# Reshaping a nanobody against a DUF2384 domain-containing protein

A tryptophan on one of the target's helices was the landmark of this site, with the starting nanobody's CDR3 laid across it. The target was a DUF2384 domain-containing protein from Verrucomicrobiae, possibly just one domain of it.

Target sequence: MKYRSDSSFVHQVRSNAVTGPSDRLREGTDVSEPSAVIARIREGMPMAEFDALAIWLELPDERLAPLLGISRATLHRRRKSGHLESPESERIVRFARLMGRAVEVLGDEPSAREWLRTPAVAFRGESPLSFADTEVGAREVEYLLGRLEHGVFS

Starting nanobody: EVQLVESGGGLVQPGGSLRLSCAASGFTISGNAMSWVRQAPGKGLEWIGRINSDGSTYYNPSLKSLVTISRDNSKNTLYLQMNSLRAEDTATYYCARLALERRGGLIEVFWYWGQGTTVTVSS

The predicted pose of the binder on its target:
Amino acid sequence: MKYRSDSSFVHQVRSNAVTGPSDRLREGTDVSEPSAVIARIREGMPMAEFDALAIWLELPDERLAPLLGISRATLHRRRKSGHLESPESERIVRFARLMGRAVEVLGDEPSAREWLRTPAVAFRGESPLSFADTEVGAREVEYLLGRLEHGVFS
Amino acid sequence: EVQLVESGGGLVQPGGSLRLSCAASGFTISGNAMSWVRQAPGKGLEWIGRINSDGSTYYNPSLKSLVTISRDNSKNTLYLQMNSLRAEDTATYYCARLALERRGGLIEVFWYWGQGTTVTVSS
Repeated sequence: MKYRSDSSFVHQVRSNAVTGPSDRLREGTDVSEPSAVIARIREGMPMAEFDALAIWLELPDERLAPLLGISRATLHRRRKSGHLESPESERIVRFARLMGRAVEVLGDEPSAREWLRTPAVAFRGESPLSFADTEVGAREVEYLLGRLEHGVFS
Repeated sequence: EVQLVESGGGLVQPGGSLRLSCAASGFTISGNAMSWVRQAPGKGLEWIGRINSDGSTYYNPSLKSLVTISRDNSKNTLYLQMNSLRAEDTATYYCARLALERRGGLIEVFWYWGQGTTVTVSS
């Protein structure tokens, strides 16, 4: 079995978010499989994943790096080495999934970007993206997205 | 102002079909995610499905085989086609839009929906 080195985790999550939950039965990727994702996190993801996430969120490096726990000096080192460390890779997975969920709930990428990046009443004036820089905060953002999708109607 | 007006409800026999319409004004449906929701008598709201700005659709899995959401962008109108109707499909049907609005520099999310149209499935 050959590892798909040209397949980006972020690109695959982005593709899944566009096709939506009802269309996922036709999807045959390993990206959503928990054991495969865990392995990629533990190995450290390539810096291409940082770039893909920055493009998808439309954030400059200096805005995205702090969200991943990466200082300017560390970012320089990561670009030289070509790969992220495990904690940084876990945050790539976190934010890619949040963006994908936001696209599914809000209906398009521009709306998802706007919501994720804008200070929100729900998060005491922090943007959803900033609020999700901790695992606890990310869970609260996911919970709100779930309530927006289903809670008003159930 | 944003308005959503549902129509096309009425009495239909079991096994029949019905197409509901939702005329939108104050915004363009082709640039927005639009949803259908229903409420059976004495029950809570049940999400039926959504059509996104790119035209892709999502459905409540329990209803997927029975419903189809579509739109006519030239008429700014959303549709819900329902087939093989049963008594339990008796409900008021609403179209809805989830909107992002900024107020005082902070973002909030609001649902806009219409008054609904009533479908009764009875012999």

None of these binders was made or assayed; both structures and outcomes were computed. Numbering runs sequentially along each chain, with no antibody scheme.

Initially, CDR3 covered target Trp115 and the loop after it, CDR2 reached target Pro21 and Gly107, and the framework met target Phe153. Each round mutated the best design so far, the working design.

## Round 1

With Thr57Gln, Tyr58Trp and Ile107Met, predicted binding was essentially unaffected, and the starting design stayed. In CDR3, Met107 reproduced the isoleucine's packing around target Trp115 and its backbone hydrogen bonds to target Pro119 and Val121, as a flexible hydrophobe of similar size might. In CDR2, Trp58 spread beyond target Pro21 to Val18, Gly20 and Glu104, but Gln57 lost a hydrogen bond to target Ser22. These changes may have cancelled.

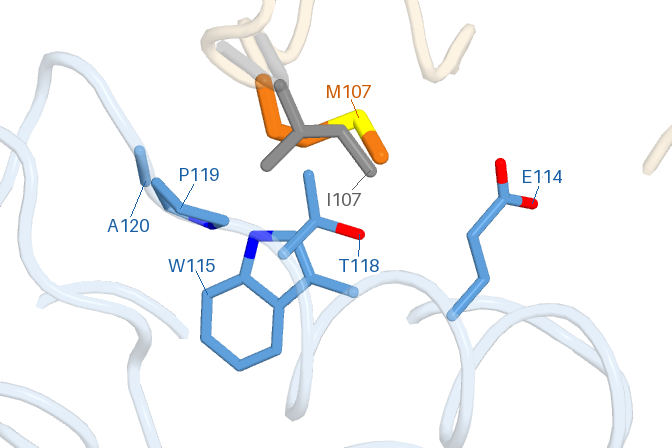
Ile107Met, with the old side chain gray, the new one orange, and target residues including Glu114, Trp115 and Thr118 blue. These views use one predicted model apiece and draw its polar contacts as dashes; the text follows the consensus of the predictions, so the two can differ.

## Round 2

Following Tyr58Leu, Leu98Ala and Val109Trp, predicted affinity decreased sharply, and all three were discarded. The variant found no reliable placement, leaving only the old contacts to reason from. Binder Tyr58 had rested on target Pro21, binder Leu98 on target Leu106, and binder Val109 on target Trp115 and Leu148. Alanine may have left a cavity while tryptophan overfilled a neighbouring space.

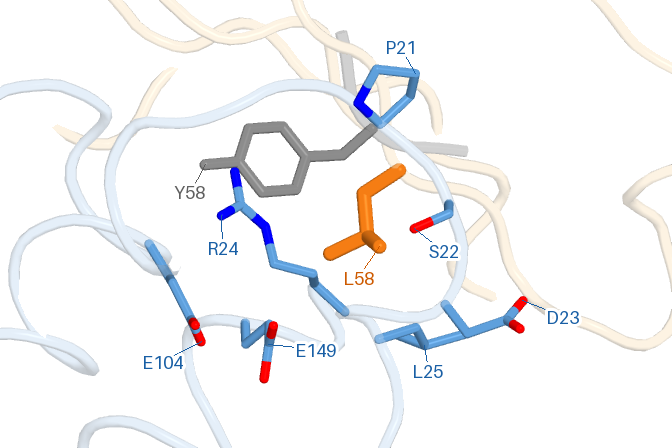
Tyr58Leu near target Pro21, Ser22 and Glu104.

## Round 3

For the Leu98Val and Ile107Val variant, the computed result was a loss of binding relative to the working design, which stood. Its docking was uncertain. Each mutation removed a carbon from a CDR3 side chain, plausibly loosening the fit against target Leu106 and Trp115, respectively.

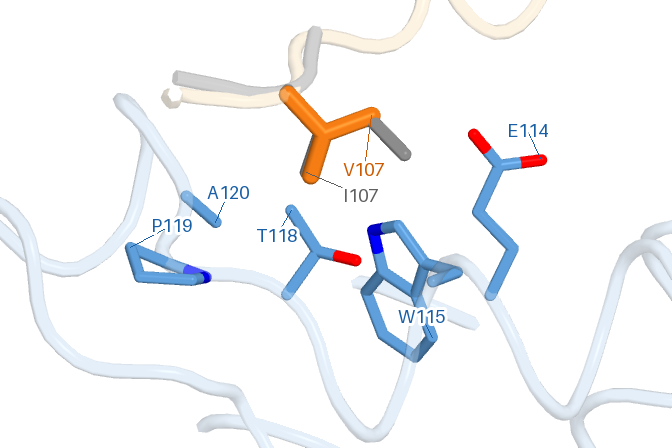
Ile107Val beside target Glu114, Trp115 and Thr118.

## Round 4

With Asp54Asn, Tyr58Asp and Val109Ala, predicted binding improved, and this became the working design. Binder Asp54 had only grazed target Val18; asparagine, whose amide can donate a hydrogen bond, now bonded to that residue's backbone. Binder Asp58 still lay on target Pro21, while Ala109 kept target Leu148 but let go of Trp115. New backbone hydrogen bonds joined binder Ser53 to target Gly107 and binder Leu45 to target Ser154. Smaller side chains may have let the nanobody settle closer, though no single mutation could be credited.

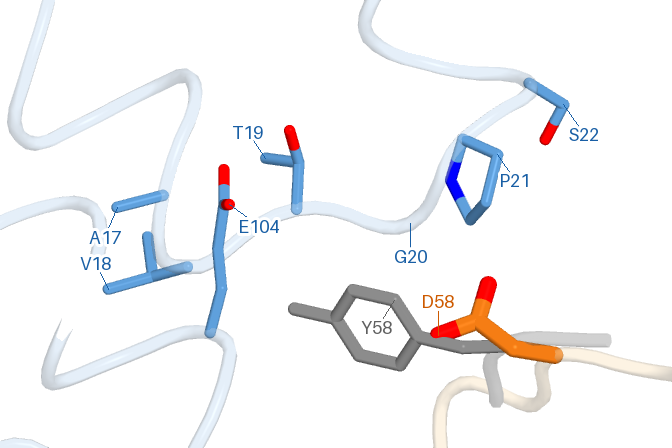
Tyr58Asp with target Val18, Gly20, Pro21 and Ser22.

## Round 5

After Ala33Trp and Leu98Tyr, modelled affinity fell far below that of the working design, and the pair was dropped. No dependable complex emerged. Ala33 in CDR1 had sat against target Gly107, and binder Leu98 among target Val105, Leu106 and Leu148. There was probably too little room for two aromatic rings.

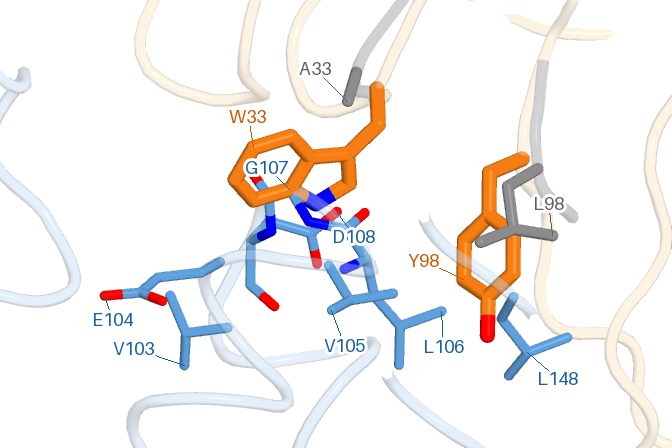
Leu98Tyr and Ala33Trp laid onto the earlier design's pose, with target Val105, Leu106, Gly107 and Leu148.

## Round 6

The Arg103Pro and Glu108Asp variant came out roughly level in predicted binding and was not adopted. In CDR3, Arg103 had made no lasting contact, and proline merely brushed target Val121, on which the binder's Asp108 leaned as the glutamate had. Binder Leu106 gained packing on target Ala120 and Gly125, perhaps offset by lost framework contacts with target Val152 and Ser154.

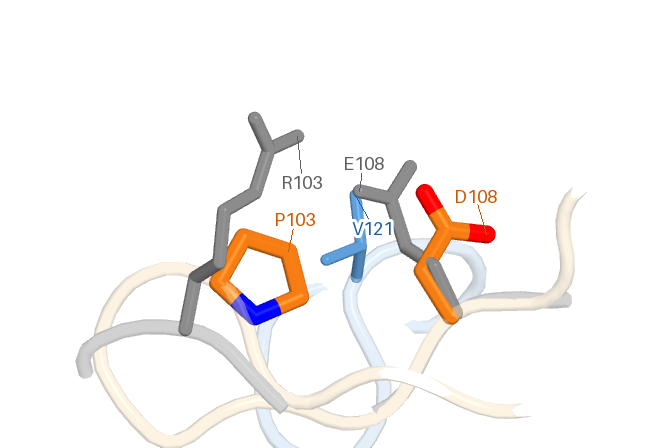
Glu108Asp and Arg103Pro around target Val121.

## Round 7

With Ala33Tyr and Glu108Met, predicted binding suffered badly, and neither was kept. The binding geometry was unresolved. Methionine could plausibly have replaced the glutamate against hydrophobic target Val121, so I would suspect the tyrosine, another large ring where a methyl group had met target Gly107.

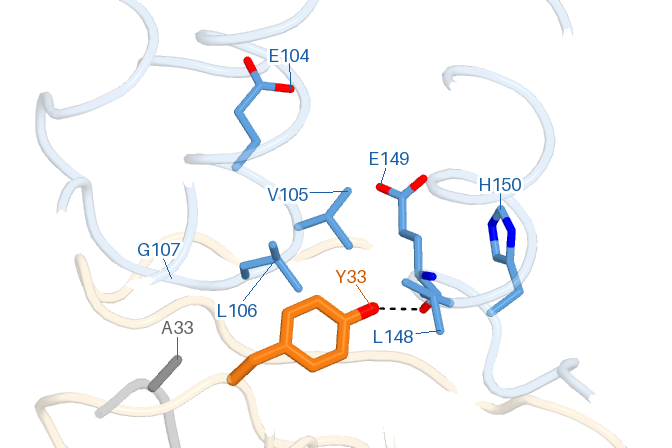
Ala33Tyr near target Val105, Leu106 and Gly107.

## Round 8

Following Asp58Gln and Ile107Thr, computed affinity decreased steeply, leaving the working design in place. Binder Gln58 lost hold of target Pro21. Binder Thr107 retained the backbone hydrogen bonds to target Pro119 and Val121 but gave up the packing on target Glu114, Trp115, Thr118 and Ala120. A small polar side chain seemed a poor cover for that surface, even with the backbone still paired.

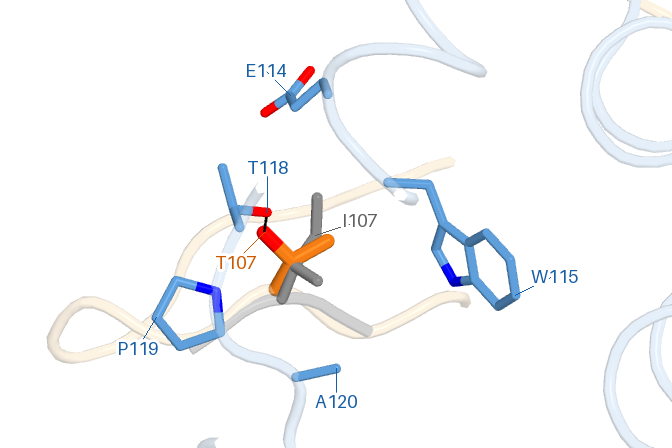
Ile107Thr with target Trp115, Thr118, Pro119 and Ala120.

## Round 9

For Asn54Trp with Leu106Val, the result was a predicted gain in binding, and both entered the working design. Binder Trp54 traded the asparagine's hydrogen bond for broad packing on target Val18, Val103, Asp108 and Glu109, while binder Asn52 took up bonding to the Val18 backbone. Binder Val106 touched target Pro119 and Val121 just as leucine had.

Elsewhere, binder Arg50 formed a salt bridge with target Glu149 and binder Ser56 met target Thr19, although binder Ile107 lost its hydrogen bond to target Val121. An indole covering two valines seemed the likelier source of the gain, but the mutations were not separated.

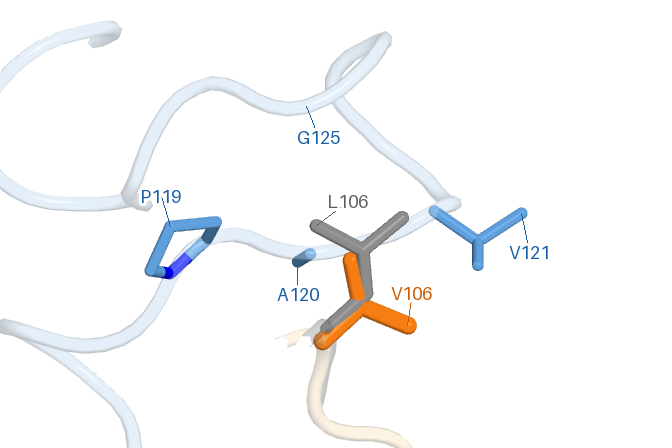
Leu106Val beside target Pro119, Ala120 and Val121.

## Round 10

With Ser53Tyr, Leu100Ser and Glu108Leu, modelled binding suffered heavily, and the set was rejected. The nanobody could not be placed convincingly. Binder Ser53 had hydrogen-bonded closely to target Gly107, where tyrosine might not fit. Binder Leu100 had covered target Ser111, Glu114 and Trp115, which a small polar serine could hardly do. The effect of leucine beside target Val121 remained unknown.

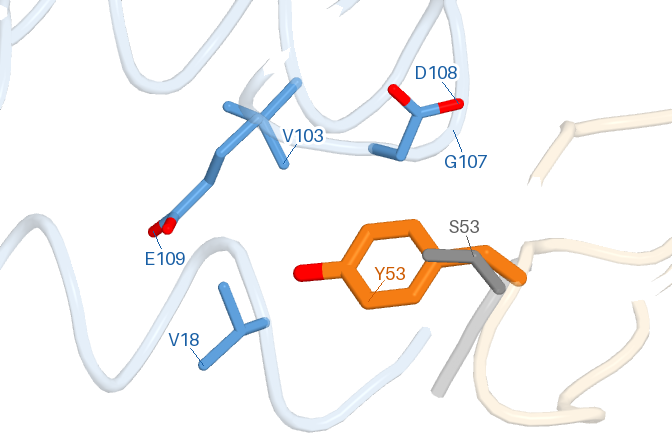
Ser53Tyr near target Val103, Gly107 and Asp108.

## Round 11

After Trp54Gly, Ser56Arg and Glu108Asp, predicted affinity dropped markedly, so the working design stood. Binder Arg56 made a salt bridge with target Glu104 and hydrogen bonds to the backbone of target Asn16 and Ala17. However, Gly54 abandoned the tryptophan's whole patch, binder Asp108 left target Val121, and binder Asp58 left target Pro21. The new polar contacts apparently could not repay the lost packing.

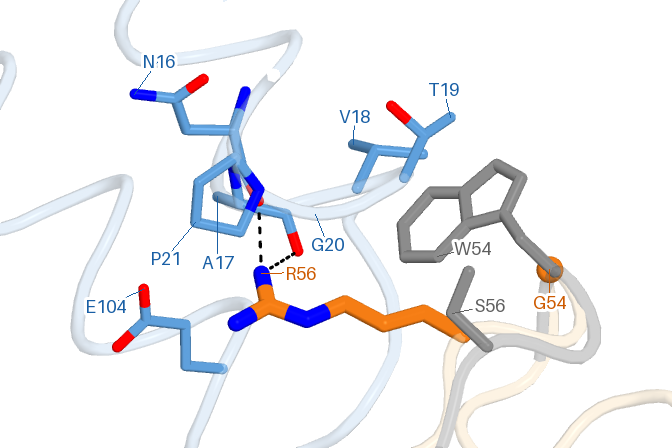
Ser56Arg and Trp54Gly with target Asn16, Ala17, Val18 and Glu104.

## Round 12

The Gly31Asn, Tyr59Met and Trp111Val variant showed a large loss of computed binding and was set aside. Binder positions 31 and 59 had been marginal contacts and gained nothing. Trp111 in CDR3, by contrast, had hydrogen-bonded to the backbone of target Leu148 and lain against Val152 and Phe153. Valine, lacking the indole's reach and its NH, only skimmed target Leu148 and Gly151. Framework contacts with target Phe153 and Ser154 also went, as did binder Ala33's with target Gly107, suggesting that the tryptophan had helped seat the nanobody.

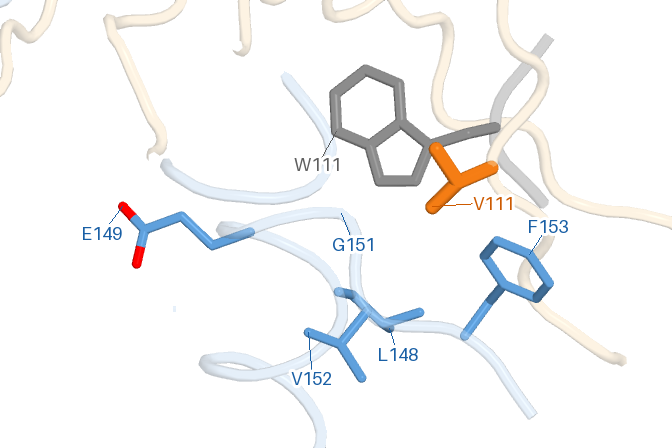
Trp111Val beside target Leu148, Val152 and Phe153.

## Round 13

With Ala33Thr and Ser53Arg, predicted binding deteriorated greatly, and neither was carried forward. There was no trustworthy arrangement to inspect. Both original binder residues had met target Gly107, whose lack of a side chain allows a very close approach; a branched threonine or a long arginine may have prevented it.

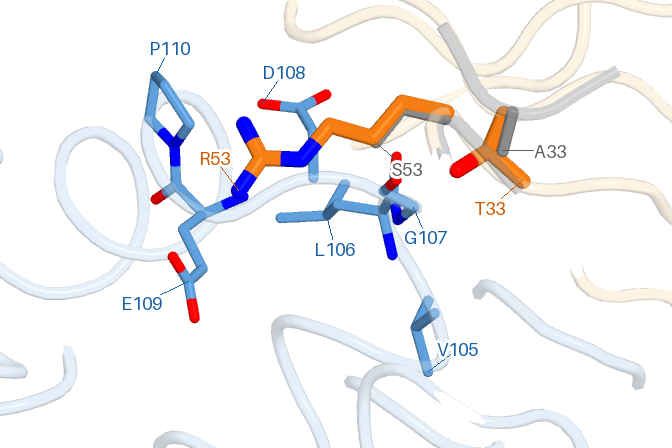
Ser53Arg and Ala33Thr laid onto the earlier design's pose, with target Leu106, Gly107 and Asp108.

## Round 14

Following Trp54Asp, Asp58Tyr and Val106Leu, all returns to starting residues, expected affinity decreased, and the working design was retained. Binder Tyr58 packed along target Gly20 to Ser22 and bonded to the Gly20 backbone, replacing an aspartate that had sat near the like charge of target Glu149. Binder Leu106 kept the valine's contacts, and Ile107 regained its bond to target Val121. Yet binder Asp54 scarcely reached target Val18, and binder Ala33, Asn52 and Ser56 each lost a contact. Replacing the indole with an acid, near target Asp108 and Glu109, probably outweighed the gains.

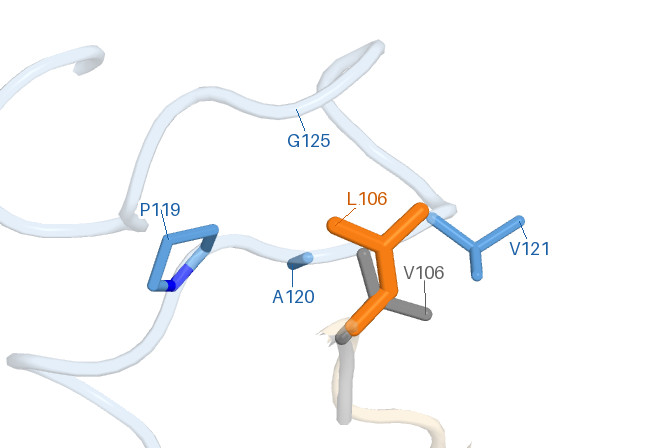
Val106Leu with target Pro119, Val121 and Gly125.

## Round 15

For Arg50Tyr, Ser53Leu and Thr57His, all in CDR2, the prediction was a severe loss of binding, and the variant went no further. Its position on the target was ill defined. Tyrosine could not preserve the salt bridge to target Glu149, and leucine added bulk beside target Gly107. Binder Thr57 had bonded to target Asp23 through its backbone, so the histidine's part was harder to judge.

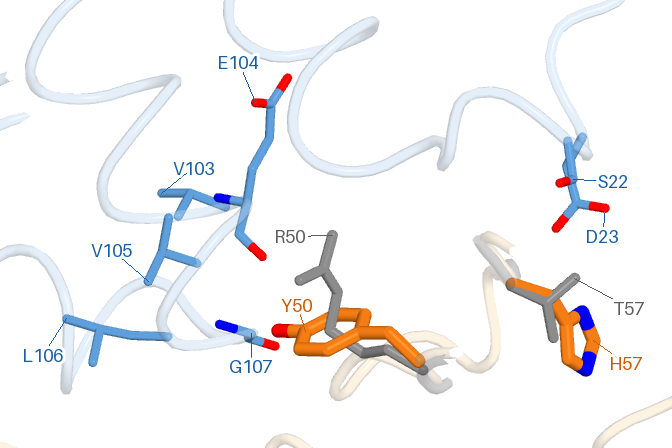
Arg50Tyr and Thr57His laid onto the earlier design's pose, with target Ser22, Asp23 and Glu104.

## Round 16

With Ser53Arg and Ile107Phe, modelled binding suffered greatly, and both were discarded. No settled binding mode appeared. Arginine may have crowded target Gly107, while a rigid phenyl ring may not have fitted the isoleucine's place against target Trp115. Either could account for the loss.

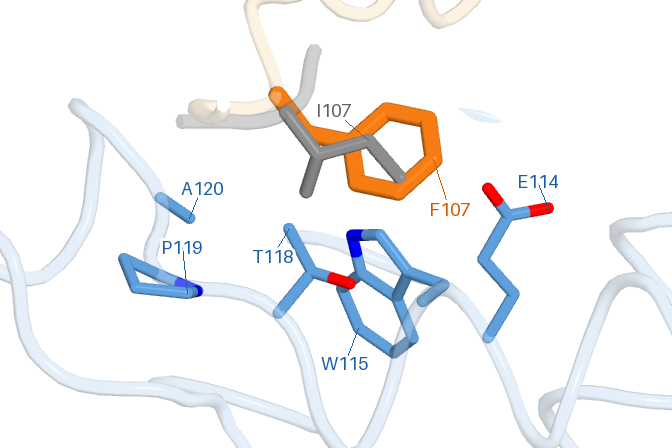
Ile107Phe beside target Glu114, Trp115 and Ala120.

## What this target wants from a binder

The best design came from round 9 and differed from the start by Asp54Trp, Tyr58Asp, Leu106Val and Val109Ala. Its predicted binding was far better than the starting nanobody's, with moderate confidence in the modelled interface.

Final sequence: EVQLVESGGGLVQPGGSLRLSCAASGFTISGNAMSWVRQAPGKGLEWIGRINSWGSTDYNPSLKSLVTISRDNSKNTLYLQMNSLRAEDTATYYCARLALERRGGVIEAFWYWGQGTTVTVSS

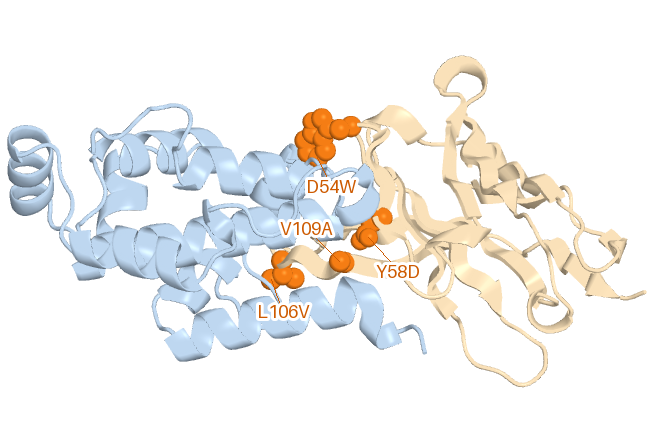
The final complex, with the target pale blue, the binder pale orange and the side chains that differ from the start as orange spheres.

Because mutations always came in groups, preferences at single positions are inferences. The predictions favor aliphatic side chains in CDR3: Leu98 against target Val105 and Leu106, and Leu100 and Ile107 over target Trp115, with methionine apparently tolerated at 107. They favor large aromatics at binder 54, over target Val18 and Val103, and at binder 111, which joins the framework around target Phe153. Binder Arg50 and Arg102 supply positive partners for target Glu149 and Glu114.

They also favor small residues at binder 33 and 53, facing target Gly107, while alanine suffices at 109. Binder 103 and 106 seemed more forgiving, and the contacts did not explain a preference at 58. The changes to avoid, on these predictions, are added bulk opposite target Gly107, resizing binder Leu98, a smaller, polar or aromatic residue at binder 107, and the loss of either binder Trp54 or Trp111.